# Editing a minibinder against a Pseudomonas histidine kinase

The starting design was a 76-residue minibinder that laid its first and third helices against a histidine kinase from Pseudomonas. The target sequence may represent just one domain of that protein.

Target: MLNGLQWQDRYPEFHSQSQALLSRAQECLLHLQLIDNDPDAVDCLIATLKQLGDEADIASVACVAGFSRQLLGALDSAQRGAGFQDQTLQALNDCFILLAWQLELVDPRDGALMLDDGEQLELLANLASVTRSASVVTDAGLGGAS

Starting binder: SAAEQQAEKDAIDEIRLQVGALVRAFRLDGLPKDELLAGMERVFERAVGENPGSEVVARGAERIRDEVLRAIANEN

Computed backbone of the complex, before any changes:
């Protein structure tokens, strides 16, 4: 029967792989703080979050998969707008810290995550807010030129 | 002040990083549950002590404690 194994036995590499992906994403953020809108760092960040979301989906860790997809949506919004301004990068880092925390608290027996999503929703709302505010300022300054 | 707000945020981030490592050691490396709990309380005491009077840090530590206790409630 398929249920003789705990979740960790079915997905033994998930925790180490997901934490490594998140660490790589955080390194991409450090690069973006030093080199404005470095396209290699942006591409790495996007690819890394996509892989994290895909692996969380495979492992049935729905909260992490959903959070990763919403972060990807926010990255897309930043790319279409003013790029990765300091406030946007700080808000992303806050989300990554929470995401790393969620990964640590996934129950290895069944893959469950027992956190309420209130903080996640608040951090995503703040990320969207600072990204939108940066775009509005840039558009007033002759849109798209930046 | 912005400096105080940044210090409080950094303290909460640091709590999560250190407590997360303890949870990982408990689940993957055989750290006894009592040592996880004692280590977590030391992390909280340090963070609160480094941010005296900060309600943000104190409430953050309480939230993190509750999240860990809930997450490991059925683990030995």
């Amino acid at each position: 029967m398929l249920n003789g194994l705990q979740w960790q036995d079915r997905y033994p590499e998930f925790h180490s792989q997901s934490q490594a992906l998140l660490s790589r994403a955080q390194e991409c953020l450090l690069h973006l703080q030093l080199i404005d809108n470095d396209p290699d760092a942006v591409d790495c960040l996007i690819a890394t979050l996509k892989q994290l979301g895909d692996e969380a989906d495979i492992a049935s860790v729905a909260c992490v998969a959903g959070f990763s997809r919403q972060l990807l949506g926010a990255l897309d919004s930043a790319q279409r707008g003013a790029g990765f301004q300091d406030q946007t990068l700080q808000a992303l880092n806050d989300c990554f810290i929470l995401l790393a925390w969620q990964l640590e608290l996934v129950d290895p027996r069944d893959g469950a995550l027992m956190l309420d999503d209130g903080e996640q929703l608040e951090l995503l709302a703040n990320l969207a807010s600072v990204t939108r505010s940066a775009s509005v300022v840039t558009d007033a300054g002759l849109g798209g030129a930046s | 002040s912005a400096a105080e707000q940044q210090a409080e945020k950094d303290a909460i981030d640091e709590i999560r990083l250190q407590v997360g490592a303890l949870v990982r050691a408990f689940r993957l490396d055989g750290l006894p549950k009592d040592e996880l709990l004692a280590g977590m309380e030391r992390v909280f005491e340090r963070a609160v002590g480094e941010n005296p009077g900060s309600e943000v840090v104190a409430r953050g530590a309480e939230r993190i404690r509750d999240e860990v206790l809930r997450a490991i409630a059925n683990e030995n």

Every structure here is a model, and every verdict on binding is a prediction drawn from modeling, not a measurement.

The interface centered on the target's Trp101, surrounded by the binder's Arg16, Val19, Ile64, Glu67 and Val68. Beside it, binder Val23 and Ala71 covered target Leu105. Salt bridges ringed this greasy patch, joining binder Lys9, Arg16 and Arg24 to target Asp94, Glu119 and Glu104, respectively. Each trial edited the template, meaning the best binder so far.

## Trial 1: Gln6Met

Gln6Met, early in helix 1, was predicted to be unfavorable for binding. The glutamine had only grazed the target's Gln90, and methionine found no lasting partner. A polar residue may suit this fringe position better, though the contacts explain little.

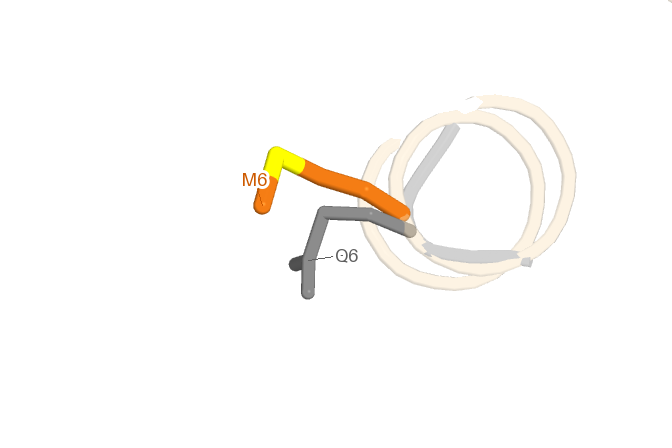
Gln6Met with the old binder overlaid on the new pose, old side chain gray and new orange; target residues, blue in other close-ups, are too distant to appear. Throughout, dashed lines are the polar contacts of just the one model drawn; the discussion ignores those that don't recur across predictions.

## Trial 2: Val23Tyr

Under Val23Tyr, predicted binding was worse. Tyrosine kept valine's contact with target Leu105 and reached Asp107, but the binder shifted. Despite some new contacts, its Lys9 and Arg16 lost their salt bridges, and its Asp13 left target Ile97. The ring was probably too bulky for this spot on helix 1.

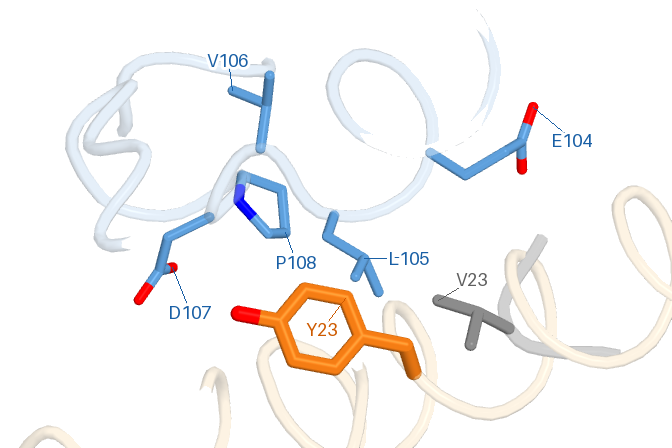
Val23Tyr beside the target stretch from Glu104 to Pro108.

## Trial 3: Ala71Ile

The effect of Ala71Ile on modeled binding was strongly negative. Both side chains rested on target Leu105 from helix 3, so the larger one gained no new partner. Meanwhile, binder Arg27 lost its hydrogen bond to the backbone of target Val106. A branched residue may have wedged apart surfaces that alanine let sit close.

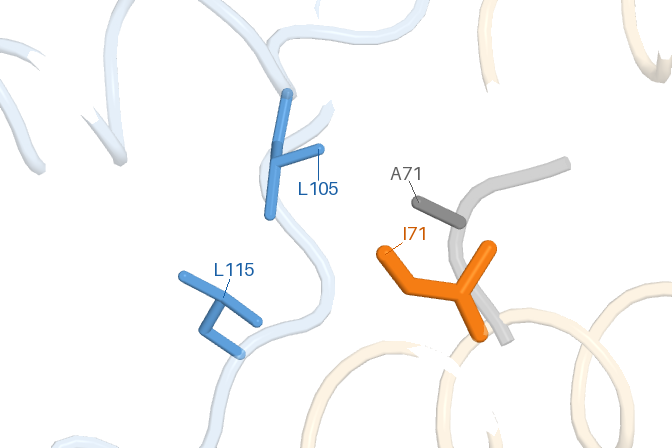
Ala71Ile with the target's Leu105 and Leu115.

## Trial 4: Arg24His and Arg63Tyr

Combining Arg24His with Arg63Tyr brought a large loss in predicted affinity. Arg24 had lain against target His15 and paired with Glu104, while Arg63, on helix 3, had skimmed target Asp116 and Glu119. The variant could not be placed reliably, leaving its contacts unknown. Removing two positive charges facing acidic residues is a plausible cause, but neither edit was tested alone.

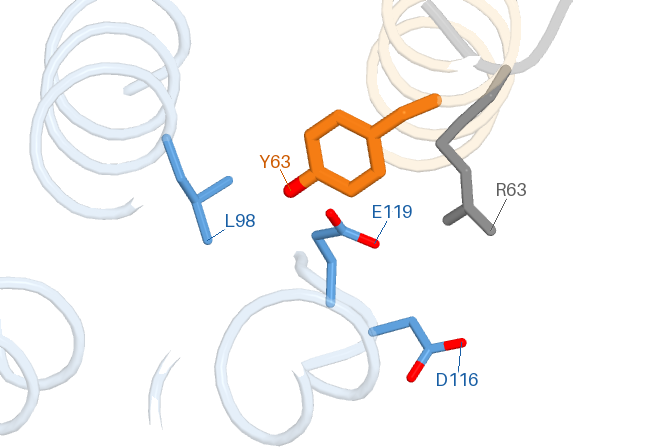
Arg63Tyr with the target's Leu98, Asp116 and Glu119.

## Trial 5: Glu67Tyr and Glu75Tyr

Predicted affinity for the variant with Glu67Tyr and Glu75Tyr stayed about the same. Both glutamates had sat near like charges, target Glu119 and Asp107 respectively, and the tyrosines made hydrogen bonds to those residues. Tyr67 also lay against target Leu98, Trp101 and Leu115, while Tyr75, in the binder's tail, engaged target Arg109.

However, Glu67's hydrogen bond to target Trp101 disappeared, and the binder moved, breaking its Lys9 salt bridge and redirecting its Arg16. Gains and losses may have canceled. The template was unchanged.

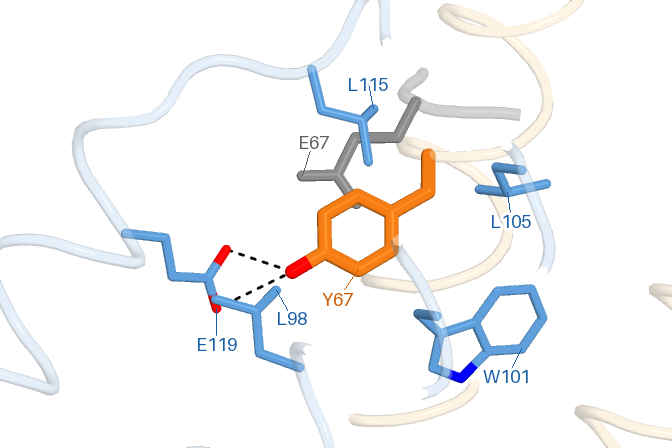
Glu67Tyr among the target's Leu98, Trp101, Leu105, Leu115 and Glu119.

## Trial 6: Arg16Gln and Ala71Glu

Arg16Gln with Ala71Glu was computed to be highly unfavorable, and no trustworthy binding arrangement emerged. Glutamine could not reproduce Arg16's salt bridge to target Glu119, and glutamate put a charge where alanine had met target Leu105. Either change, or both, could have done the damage.

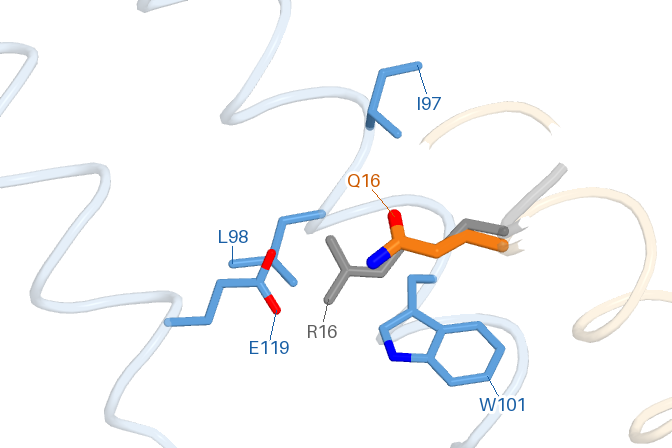
Arg16Gln with the target's Ile97, Leu98, Trp101 and Glu119.

## Trial 7: Gly20Arg

Under Gly20Arg, predicted binding was better. With no side chain, this helix 1 glycine had hardly reached target Trp101 and Glu104. Arginine lay along both and the neighboring Ala100, formed a salt bridge with Glu104, and hydrogen-bonded to target Gln19. Binder Val23 also gained contact with that glutamate.

Arginine seems well matched here because its hydrocarbon stem can cover nonpolar surface while its charged tip reaches polar partners. This variant became the template.

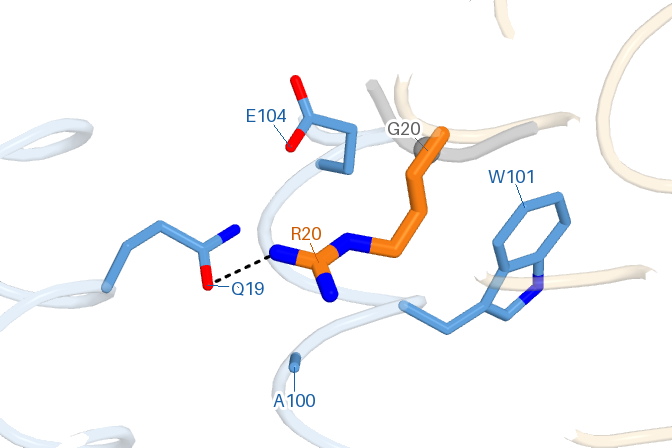
Gly20Arg with the target's Gln19, Ala100, Trp101 and Glu104.

## Trial 8: Val68Thr

The predicted effect of Val68Thr on binding was negative. Valine had pressed against target Trp101 from helix 3, whereas threonine only brushed it. The two have similar shapes, but threonine swaps a methyl for a hydroxyl, which suggests that nonpolar character mattered here.

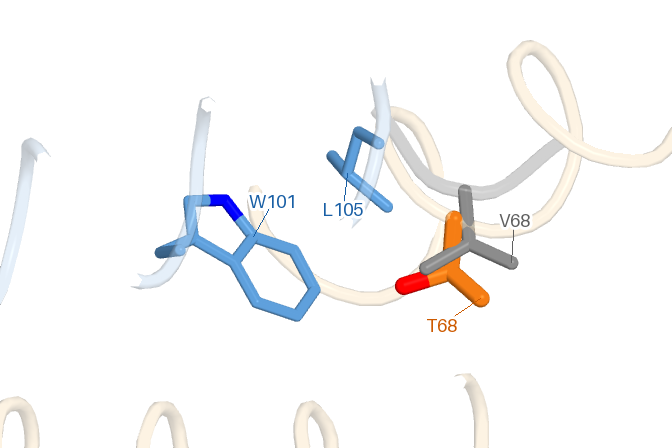
Val68Thr beside the target's Trp101 and Leu105.

## Trial 9: Arg20Tyr and Glu75Met

The variant carrying Arg20Tyr and Glu75Met showed a large loss in predicted affinity. Tyrosine retained arginine's neighbors and its hydrogen bond to target Gln19, but could not form the salt bridge to Glu104. Methionine removed a like-charge pairing with target Asp107 while making only glancing contacts. Elsewhere, binder Lys9 lost its salt bridge and Val23 came off target Leu105. The missing charge at position 20 is a reasonable suspect, although the paired edits prevent a firm assignment.

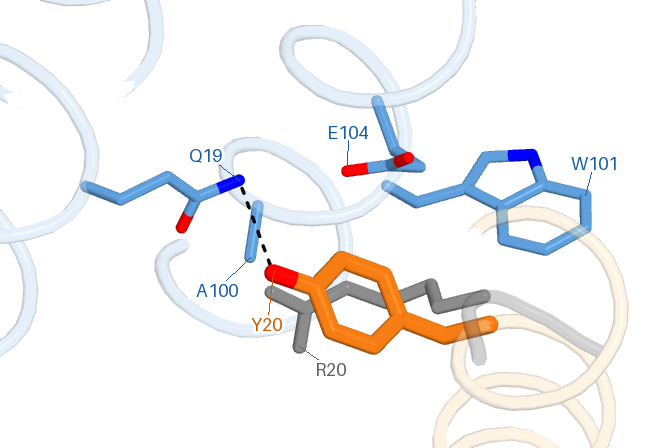
Arg20Tyr with the target's Gln19, Ala100, Trp101 and Glu104.

## Trial 10: Glu67Phe

Predicted affinity for the Glu67Phe variant went down sharply. Phenylalanine settled among the target's Leu98, Trp101, Leu105 and Leu115, but gave up the hydrogen bond to Trp101. The binder also shifted, separating its Lys9 from target Asp94 and its Asp13 from target Ile97. Extra hydrophobic contact apparently could not compensate.

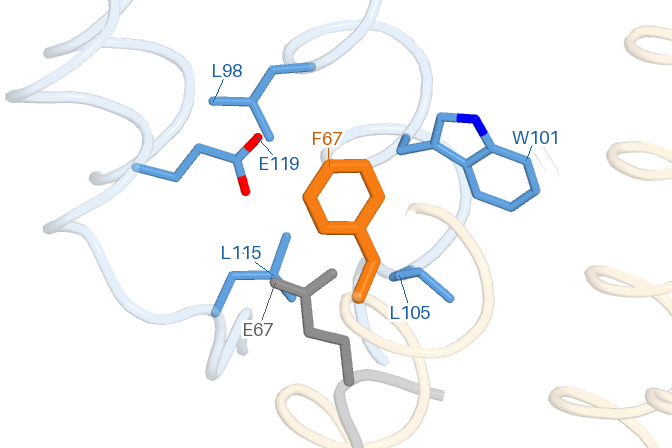
Glu67Phe among the target's Leu98, Trp101, Leu105, Leu115 and Glu119.

## Trial 11: Asp13Tyr and Arg16Asn

Asp13Tyr with Arg16Asn was predicted to be very unfavorable, and the binder's placement became uncertain. Asp13 had touched target Ile97 while sitting near the like-charged Asp94. Any relief from removing that charge may have been outweighed by tyrosine's bulk or by losing Arg16, since short, neutral asparagine is a poor substitute for a residue spanning target Trp101 and Glu119.

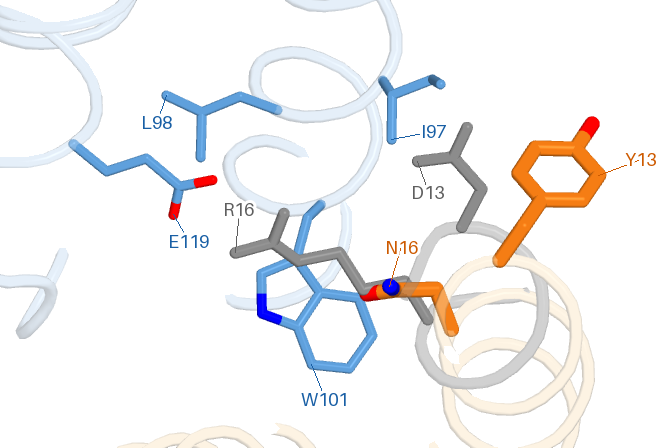
Arg16Asn and Asp13Tyr with the target's Ile97, Leu98, Trp101 and Glu119.

## Trial 12: Arg16Lys

Under Arg16Lys, modeled binding was worse. Lysine preserved both the contact with target Trp101 and the salt bridge to Glu119, so the partners alone do not explain the drop. Arginine's flat guanidinium group may fit an aromatic ring and a carboxylate better than lysine's compact amine does.

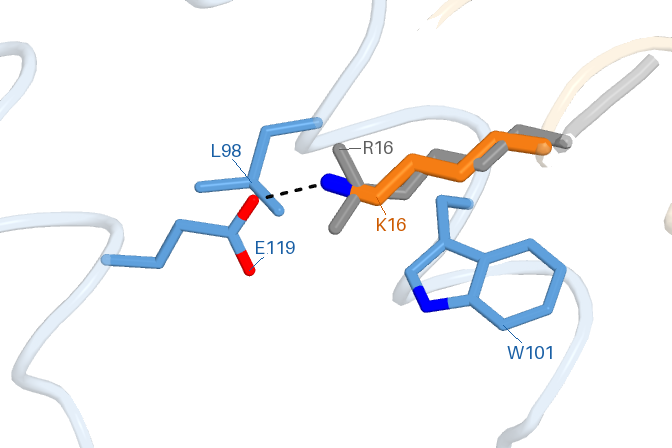
Arg16Lys with the target's Leu98, Trp101 and Glu119.

## Trial 13: Arg24Phe and Arg27Phe

Together, Arg24Phe and Arg27Phe had a strongly negative effect on predicted binding. On helix 1, Arg24 had paired with target Glu104, while Arg27 had touched target Pro108 and hydrogen-bonded to the backbone of Glu104 and Val106. Phenylalanine side chains can supply none of those polar interactions, which may be why the variant found no convincing position.

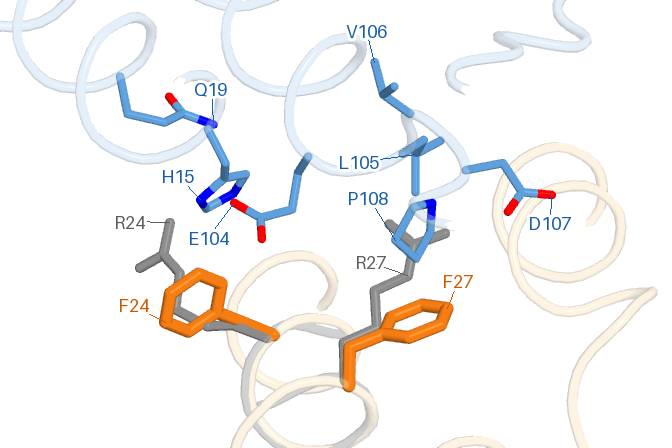
Arg24Phe and Arg27Phe overlaid on the earlier design's pose, with target His15, Gln19 and Glu104 through Pro108.

## Trial 14: Ala21Pro and Ile72Val

Pairing Ala21Pro in helix 1 with Ile72Val in helix 3 gave a gain in predicted affinity. Neither position consistently touched the target before or after. Elsewhere, binder Leu17 and Arg27 gained contacts with target Ile97 and Leu105, respectively, while target Asp94 lost its bridge to binder Lys9 and ended up near binder Asp10.

Proline can bend a helix and valine is smaller than isoleucine, so the pair may have subtly reshaped the binder. The contacts do not settle the cause, or which edit mattered. Both were carried into the template.

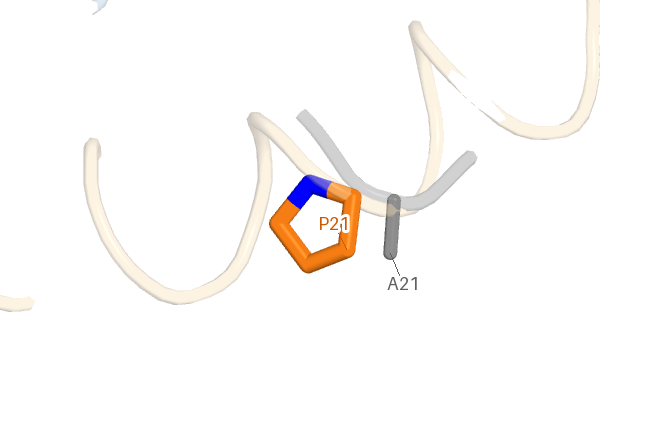
Ala21Pro, with no target residue near enough to be shown.

## Trial 15: Leu17Met and Val19Glu

Predicted affinity went down with Leu17Met and Val19Glu. Both helix 1 positions kept their target partners, Ile97 and Trp101 respectively, so the contacts offer no clear explanation. Partly burying a glutamate against tryptophan may have been costly, as may ordering a flexible methionine.

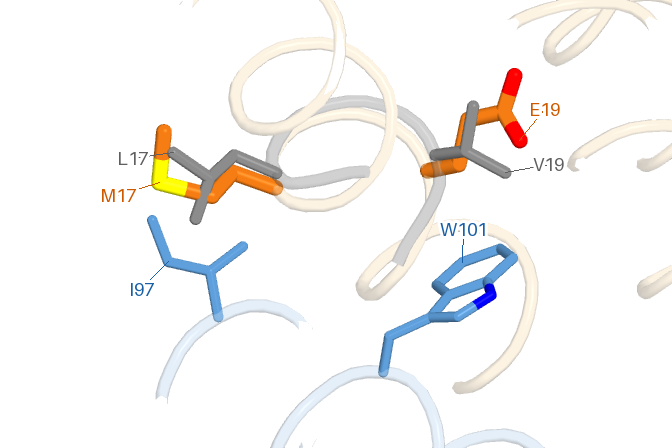
Leu17Met and Val19Glu with the target's Ile97 and Trp101.

## Trial 16: Glu67Asp

Glu67Asp was predicted to be strongly unfavorable. Aspartate kept the charge, the hydrogen bond to target Trp101 and the contact with Leu115, and also leaned on the tryptophan. Binder Arg63 gained packing against target Glu119, but binder Leu17 lost target Ile97. Reaching the same partner with a shorter side chain may have strained the fit, though these modest changes hardly explain so large a drop.

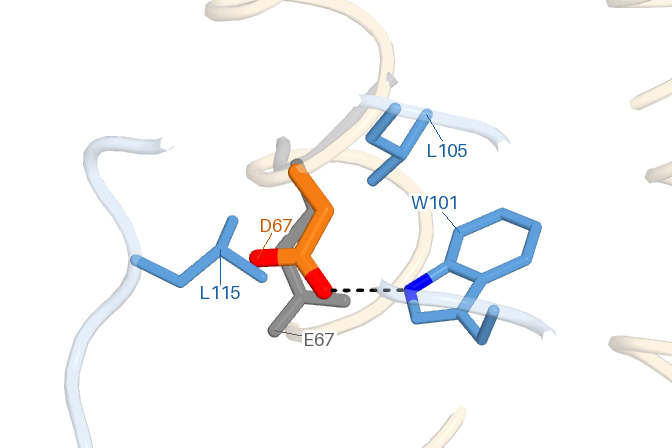
Glu67Asp with the target's Trp101, Leu105 and Leu115.

## The final design

The best design came from trial 14 and carried Gly20Arg, Ala21Pro and Ile72Val. Its predicted binding was far better than that of the starting design, and its interface was modeled with confidence.

Final binder: SAAEQQAEKDAIDEIRLQVRPLVRAFRLDGLPKDELLAGMERVFERAVGENPGSEVVARGAERIRDEVLRAVANEN

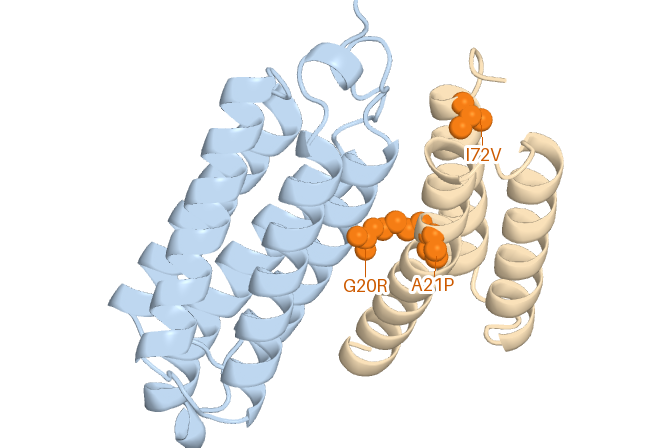
The final complex, with the target pale blue, the binder pale orange and side chains that differ from the start as orange spheres.

## What this target wants

The predictions favor a binder that covers the target's Trp101 and Leu105 snugly and meets the surrounding polar groups with arginines. On helix 1, that means Arg16 for target Glu119, Arg20 and Arg24 for target Glu104, and Arg27 for the target backbone from Glu104 to Val106. The evidence is most direct at positions 16 and 20, since 24 and 27 were changed only in paired edits.

At the center, the models favor keeping the binder's nonpolar Val19, Val23, Val68 and small Ala71. Its Ile64, never edited, also covered target Trp101, while its Leu17 met target Ile97. At binder position 67, they favor glutamate, apparently for both its reach and its hydrogen bond. Tyrosine broke even there alongside a second edit, whereas phenylalanine and aspartate fared far worse.

The predictions argue against extra bulk at binder positions 23 and 71, polar replacements in the nonpolar center, and trading away the helix 1 arginines. They also suggest that positions outside the interface are worth exploring, since these may adjust how the contact residues sit.